# A minibinder for the tail completion and sheath stabilizer protein

The target was the tail completion and sheath stabilizer protein. Its site combined a helical face, a neighbouring stretch of beta sheet and nearby loops.

Target sequence: MNQYSELLRYIKSLAQADILVNTVTKGDFDTLDLDKMNIFPLVHIAITGASFTNGSTVNFSVQVGCFDIRDINKEIRDNKFWEQDNEVDNHNTTLAVLNRMWLKMFVDFEENNITASESPSLDIYTFVRSNTLDGWILSFDVEVPNTTINLCTG

Starting minibinder, 63 residues: SEPFPNVNLRGIKLGGIPFDDILREGFNKSDDEVLRFFRERFDDEHARILLELFKYQRDLARQ

This is the structural model for those sequences.
């Protein structure tokens, strides 16, 4: 039984299907090499915990981050709220990606007897490395049946 | 364009607080009051972005 691989493959497929997403990576967020990223927007998927429930389900803790690279070559404003013109655009596009992914996951989970344990959280982030990345991380728990599930079609 | 896209934040938590609660509490508050709320929880850069997101969502709710 490989519910982890099924869940990961499903989320990866949603990210790859989004028109704005250019790169999809996986693993703990600590392993994400932000200096090596070449093509943005990027989605990073982390399944950070798993626990067996009593009976027939497994609970997974999931984080999905979406990030875009900051570019400071748009200097058409002197309003300090907009000092980084594409900073707002980066947060906007990455939020939209995660929102679309969440809405699809919510529908698919309900159709497949998968329980999200509570409302998802969205947390805003900026990572400063060789480049500056702006984005969000979506966090949620899901409880999946131990039986075979098919979240992917085909 | 500078406005955020039309995203649905109902049922979503920002910084652990349901967005519905944030919208309700700030609906009739000034921009400075809402910004102060975000500055208590986020750095200045993110608080400003969150204020603009809040204002966009508030304007949608007023229609």
């Amino acid at each position: 039984m490989n519910q982890y691989s099924e869940l990961l493959r499903y989320i990866k497929s949603l990210a790859q299907a989004d028109i704005l997403v250019n790169t999809v990576t996986k693993g703990d967020f600590d392993t994400l090499d932000l200096d090596k990223m070449n093509i943005f927007p990027l989605v990073h998927i982390a399944i950070t915990g798993a626990s067996f429930t009593n009976g027939s389900t497994v609970n997974f803790s999931v984080q999905v981050g979406c990030f875009d690279i900051r570019d400071i070559n748009k200097e058409i404003r002197d309003n300090k709220f907009w000092e980084q013109d594409n900073e707002v655009d980066n947060h906007n596009t990455t939020l939209a990606v995660l929102n679309r992914m969440w809405l699809k996951m919510f529908v698919d989970f309900e159709e497949n007897n998968i329980t999200a344990s509570e409302s998802p959280s969205l947390d805003i982030y900026t990572f400063v490395r060789s480049n500056t990345l702006d984005g969000w991380i979506l966090s949620f728990d899901v409880e999946v049946p131990n039986t075979t599930i098919n979240l992917c079609t085909g | 364009s500078e406005p955020f896209p039309n995203v649905n934040l109902r049922g979503i938590k920002l910084g652990g607080i349901p967005f519905d609660d944030i919208l309700r509490e700030g609906f009739n508050k000034s921009d400075d009051e809402v910004l102060r709320f975000f500055r208590e929880r986020f750095d200045d850069e993110h608080a400003r972005i969150l204020l603009e997101l809040f204002k966009y969502q508030r304007d949608l709710a007023r229609q």

All structures and binding changes described here were predicted computationally, and none was observed in an experiment. Each step mutated the template, meaning the best binder up to that point.

## The N-terminal loop and helix 3

Step 1 introduced p.Pro3Leu/p.Glu45Ser. Binder Pro3, in the N-terminal loop, grazed target Asn92. Binder Glu45, in helix 3, formed a salt bridge with target Arg70 but lay near the acidic Glu87 and Asp134. The pair was predicted to strengthen binding and entered the template. Leu3 rested against target Val88 and Asn92, Ser45 hydrogen-bonded to target Glu87, and the binder loop gained backbone hydrogen bonds to target Asn92 and Asn99. Better packing and reduced charge repulsion may both have helped.

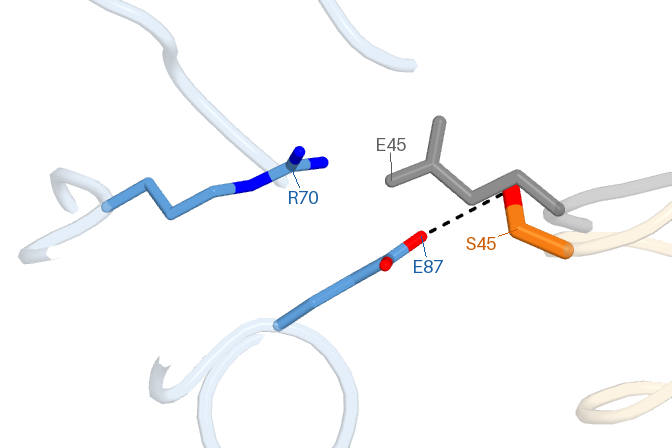
The p.Glu45Ser mutation, with the old side chain gray, the new one orange, and target Arg70 and Glu87 blue. The close-ups each come from a single predicted structure, whose polar contacts are dashed; the discussion ignores those that don't recur across predictions.

Step 2, p.His46Glu, replaced a helix 3 histidine that lay against target Ile124 and Tyr125 and hydrogen-bonded to Thr126. The modelled interface deteriorated sharply. No reliable bound arrangement emerged, perhaps because glutamate lacked the ring's packing surface and brought negative charge near target Glu87.

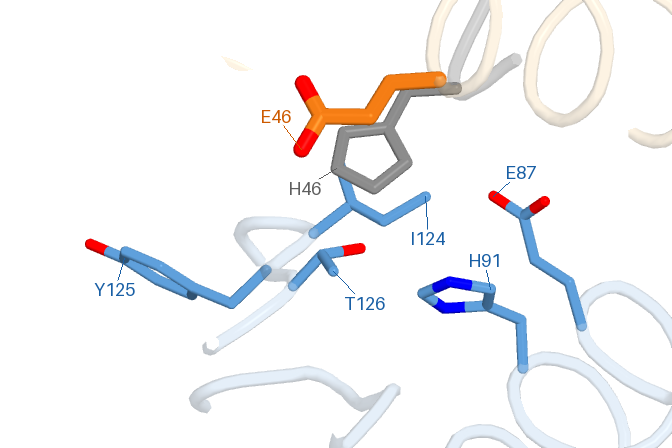
The p.His46Glu mutation beside target Glu87, Ile124, Tyr125 and Thr126.

In step 3, p.Arg48Lys altered a helix 3 residue that only brushed target Phe81. Predicted binding was essentially unchanged, and the template kept arginine. Lysine made no lasting target contact, consistent with a peripheral position.

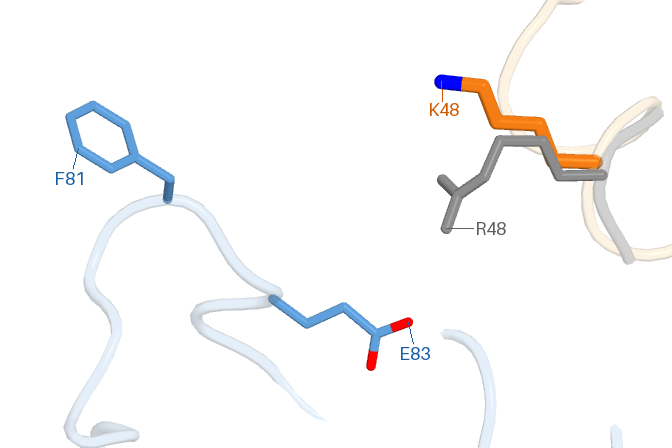
The p.Arg48Lys mutation with target Phe81 and Glu83.

## Strand 1 and the backbone pairing

Step 4 combined p.Ser1Thr/p.Lys13Arg. The binder's terminal Ser1 had no persistent partner, while Lys13, in strand 1, touched target Ser119 and paired backbone to backbone with Pro120 and Leu122. The modelled interface was about as good as before, and neither mutation was retained. Thr1 remained free, and Arg13 kept the pairing while adding contact with target Ser121. The backbone probably mattered more here than the choice of basic side chain.

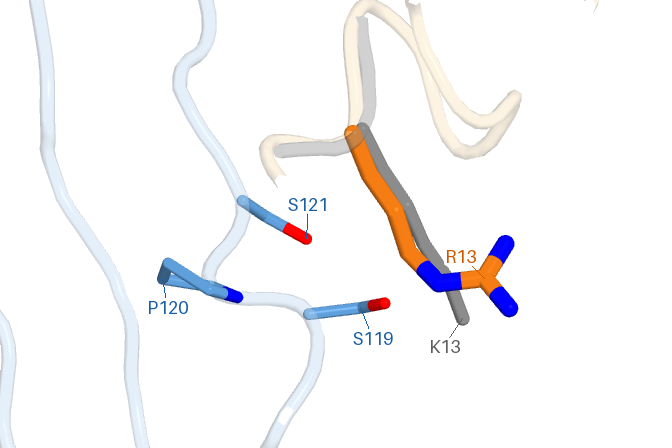
The p.Lys13Arg mutation alongside target Ser119, Pro120 and Ser121.

## The target's helical face and Trp136

Step 5 tested p.Phe4Leu/p.Leu50Trp. Binder Phe4, in the loop, lay against target Asn92 and Leu95, with a backbone hydrogen bond to Asn92. Leu50, in helix 3, met target Trp136. Together the mutations were predicted to impair binding severely, and the binder could not be placed with confidence. Losing the loop's aromatic ring, crowding the helix with tryptophan, or both could have been responsible.

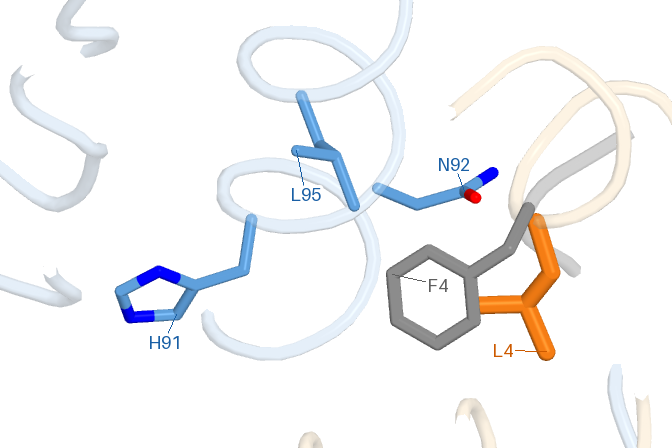
The p.Phe4Leu mutation, overlaid on the template's pose, with target His91, Asn92 and Leu95.

Step 6 made p.Asn6Asp/p.Leu50Phe, changing a loop residue with a backbone hydrogen bond to target Asn99 and the leucine against target Trp136. Binding was predicted to weaken greatly. Asp6 lost that bond. Phe50 reached target Ile124 as well as Trp136, but binder Phe42 lost its hold on Ile124. A new backbone bond from binder Gly15 to target Leu122 apparently could not compensate, and the two mutations' effects were not separable.

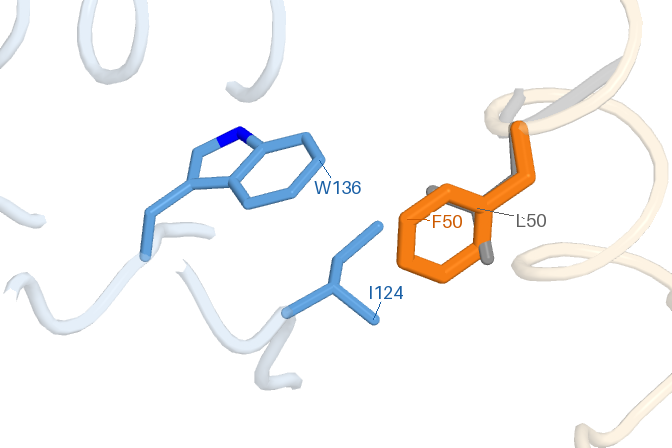
The p.Leu50Phe mutation near target Ile124 and Trp136.

In step 7, p.Asn6Gly removed the side chain from the same loop residue bonded to target Asn99. The modelled interface improved, and Gly6 joined the template. Its backbone bond survived, although that from binder Asn8 to target Asn99 disappeared. The contacts did not explain the gain; glycine may have allowed a less strained loop.

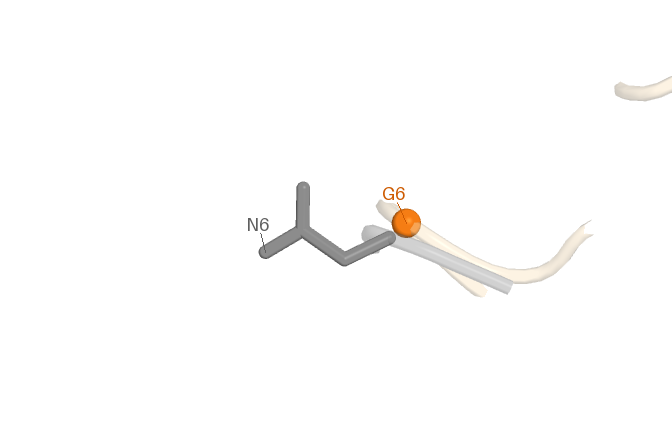
The p.Asn6Gly mutation, with no target residue near enough to draw.

Step 8, p.Phe4Arg, exchanged the ring lying on target Asn92 and Leu95 for a charged side chain. This was predicted to weaken binding substantially. Arg4 preserved the backbone bond but not the packing, and binder Leu3 and Leu53 lost contact with target Val88 and Trp136, respectively. The phenyl ring therefore seemed to help seat both the loop and helix 3.

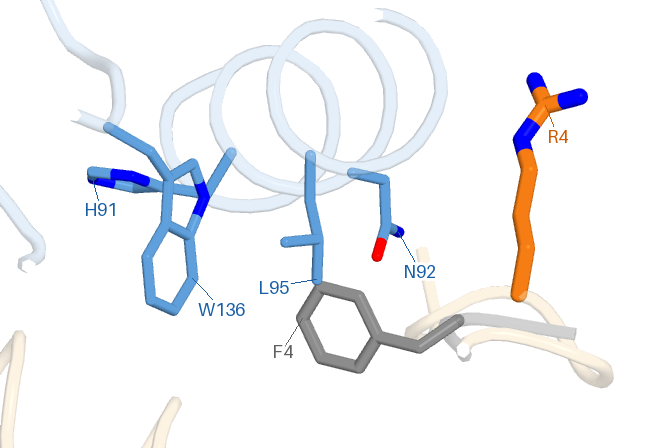
The p.Phe4Arg mutation with target His91, Asn92, Leu95 and Trp136.

Step 9 paired p.Phe4Tyr/p.Leu14His. Binder Phe4 again started against target Asn92 and Leu95, while Leu14, in strand 1, lightly touched target Leu122 and Trp136. The modelled interface deteriorated badly, leaving no dependable pose. Both mutations added polar groups near hydrophobic surfaces, where shedding water may have been costly, but neither was tested alone.

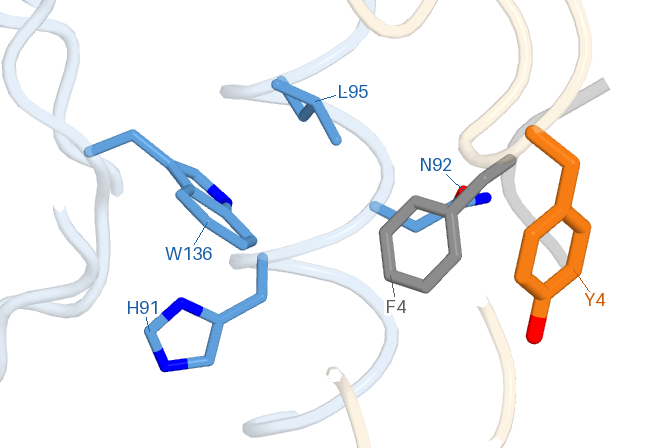
The p.Phe4Tyr mutation, superimposed on the template's pose, with target His91, Asn92, Leu95 and Trp136.

Step 10 applied p.Leu50Gln to the helix 3 contact with target Trp136. It was predicted to impair binding heavily, and no convincing complex formed in the model. Glutamine is close to leucine in size, so its polar amide was the likely liability against the indole ring.

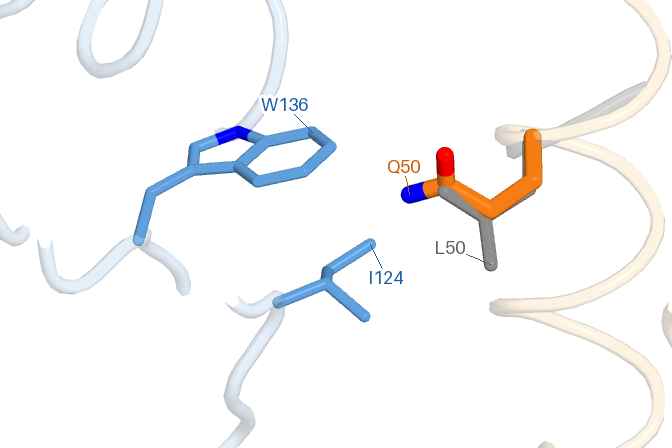
The p.Leu50Gln mutation, laid onto the template's pose, beside target Ile124 and Trp136.

## Contacts at target Asn99, Glu87 and Pro120

Step 11 introduced p.Gly6Arg/p.Ser45Ala. Binder Gly6 bonded through its backbone to target Asn99, and binder Ser45 hydrogen-bonded to target Glu87. The combination was predicted to weaken binding markedly. Both bonds vanished: Arg6 only skimmed target Asn99, as Ala45 did target Trp82 and Glu87. Alanine lacked the donor hydroxyl and arginine may have reshaped the loop, though their shares of the loss remained unknown.

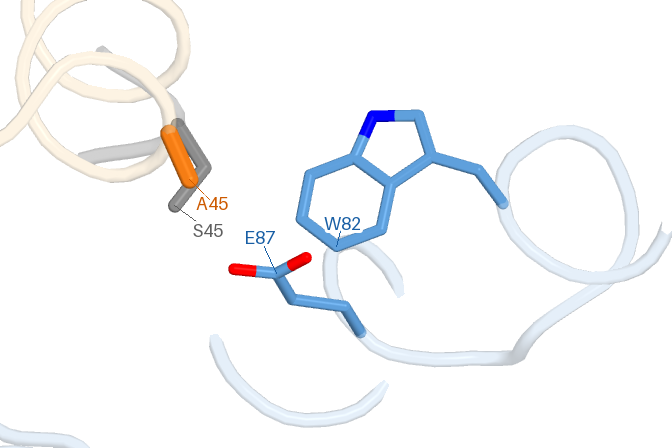
The p.Ser45Ala mutation near target Trp82 and Glu87.

In step 12, p.Gly11Tyr enlarged a loop residue just before strand 1 that had faint contact with target Glu118, Ser119 and Pro120. The modelled interface deteriorated severely, and the binder's placement became uncertain. The ring may not have fitted, or the turn may have required backbone angles that favor glycine.

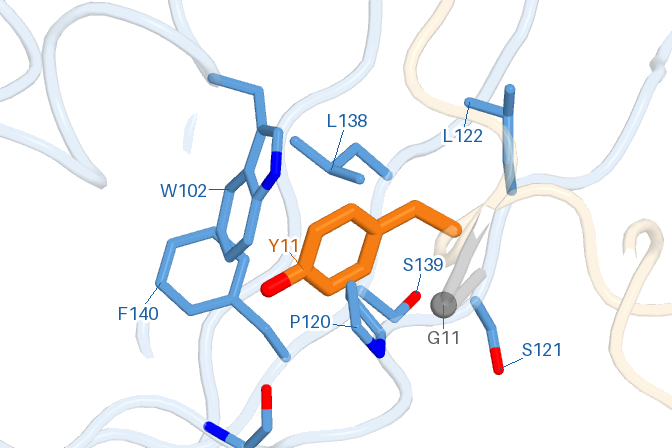
The p.Gly11Tyr mutation, overlaid on the template's pose, with target residues including Trp102, Pro120, Leu122 and Phe140.

## The hydrophobic surface around target Ile124 and Leu122

Step 13, p.Ile49Thr, changed a helix 3 residue nestled among target Trp82, Glu87, His91 and Ile124. It was predicted to impair binding. Thr49 retained only His91 and Ile124 of those partners, and binder Gly15 lost a backbone hydrogen bond to target Asp123. The smaller, more polar threonine probably filled the space less well.

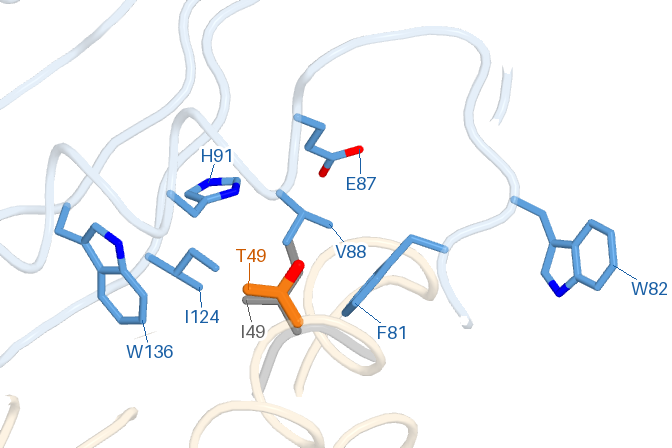
The p.Ile49Thr mutation among target residues including Trp82, Glu87, His91 and Ile124.

Step 14 tested p.Leu14Phe where strand 1 just reached target Leu122 and Trp136. Binding was predicted to weaken sharply. Phe14 actually packed more fully against both residues, so the contacts did not account for the result. Its bulk might have strained the strand or the binder's core.

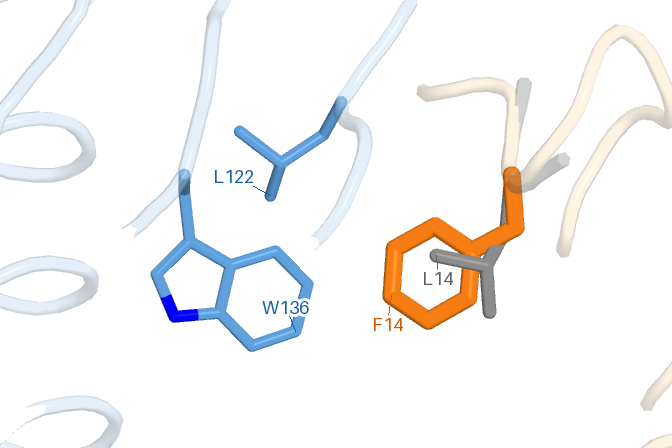
The p.Leu14Phe mutation beside target Leu122 and Trp136.

## Helix 1

In step 15, p.Gly26Leu altered a helix 1 position with no stable target contact. The mutation was predicted to improve binding and was carried into the template. Leu26 did not engage the target either, so any benefit was presumably indirect. Leucine favors helices more than glycine does and may have steadied the fold.

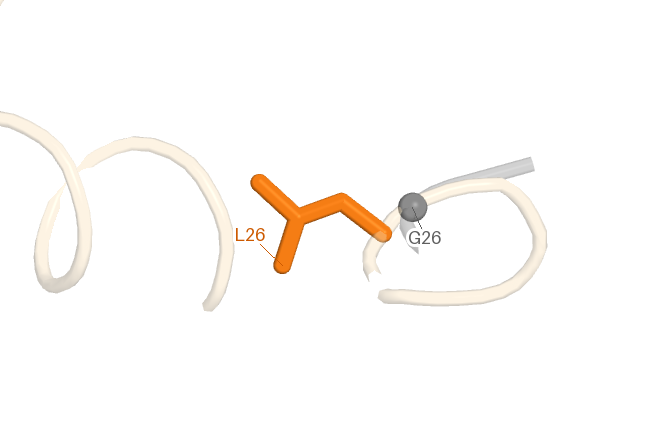
The p.Gly26Leu mutation, with no target residue close enough to show.

## Contacts at target Asn92 and Trp82

Step 16 combined p.Phe4Ile/p.Glu52Arg, replacing the ring on target Asn92 and Leu95 and a helix 3 glutamate that leaned on target Trp82. The modelled interface deteriorated greatly. Ile4 touched target Asn92 and Ala96 but not Leu95, while Arg52 traded target Trp82 for a salt bridge with Glu83. Binder Leu3 lost target Val88, and binder Gly6 its bond to target Asn99. These losses suggested an unseated loop, although Arg52 could also have contributed.

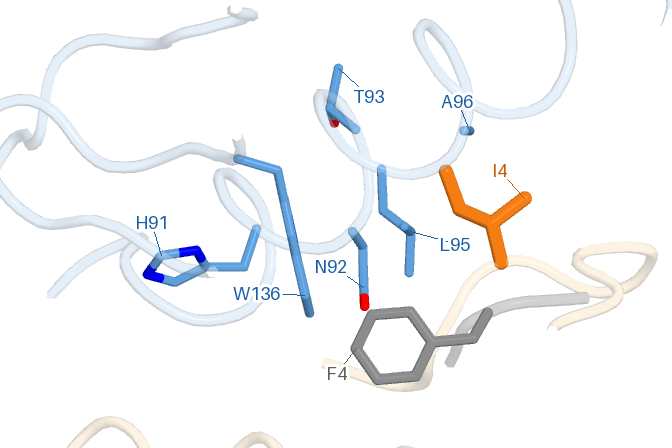
The p.Phe4Ile mutation with target residues including Asn92, Leu95 and Ala96.

## The whole interface

The best design was the template from step 15, carrying p.Pro3Leu/p.Asn6Gly/p.Gly26Leu/p.Glu45Ser. Together these mutations were predicted to strengthen binding greatly over the start.

Final sequence: SELFPGVNLRGIKLGGIPFDDILRELFNKSDDEVLRFFRERFDDSHARILLELFKYQRDLARQ

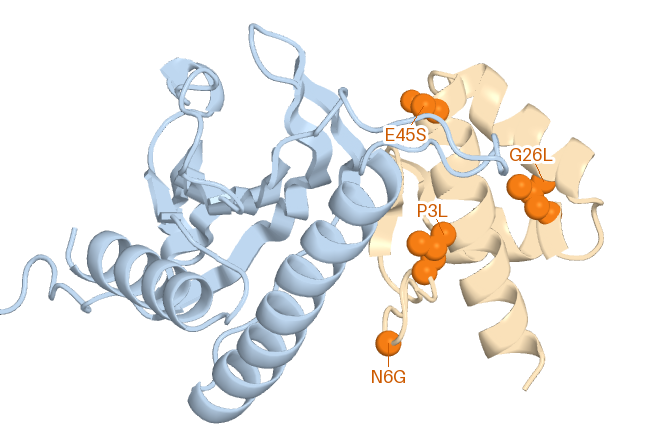
The final complex, with the target pale blue, the binder pale orange, and side chains differing from the start as orange spheres.

The predictions favored a binder that held the target's helical face with a loop: leucine at position 3 against target Trp82 and Val88, phenylalanine at 4 and valine at 7 against target Leu95, and glycine at 6 bonded through its backbone to target Asn99. Binder strand 1 paired with target Pro120 and Leu122, accepting lysine or arginine at position 13.

On helix 3, they favored a small hydrogen-bond donor at 45 facing target Glu87, histidine at 46 against target Ile124 to Thr126, and aliphatic side chains at 49, 50 and 53 covering target His91, Leu95, Ile124 and Trp136. Away from the interface, leucine was preferred to glycine at 26.

The predictions argued against arginine at binder position 4, glutamate at 46, polar replacements at 49 and 50, and aromatic bulk at 11 and 14. Every variant that replaced binder Phe4, enlarged Leu50 or charged position 6 also fared far worse in the model, though most of these carried a second mutation.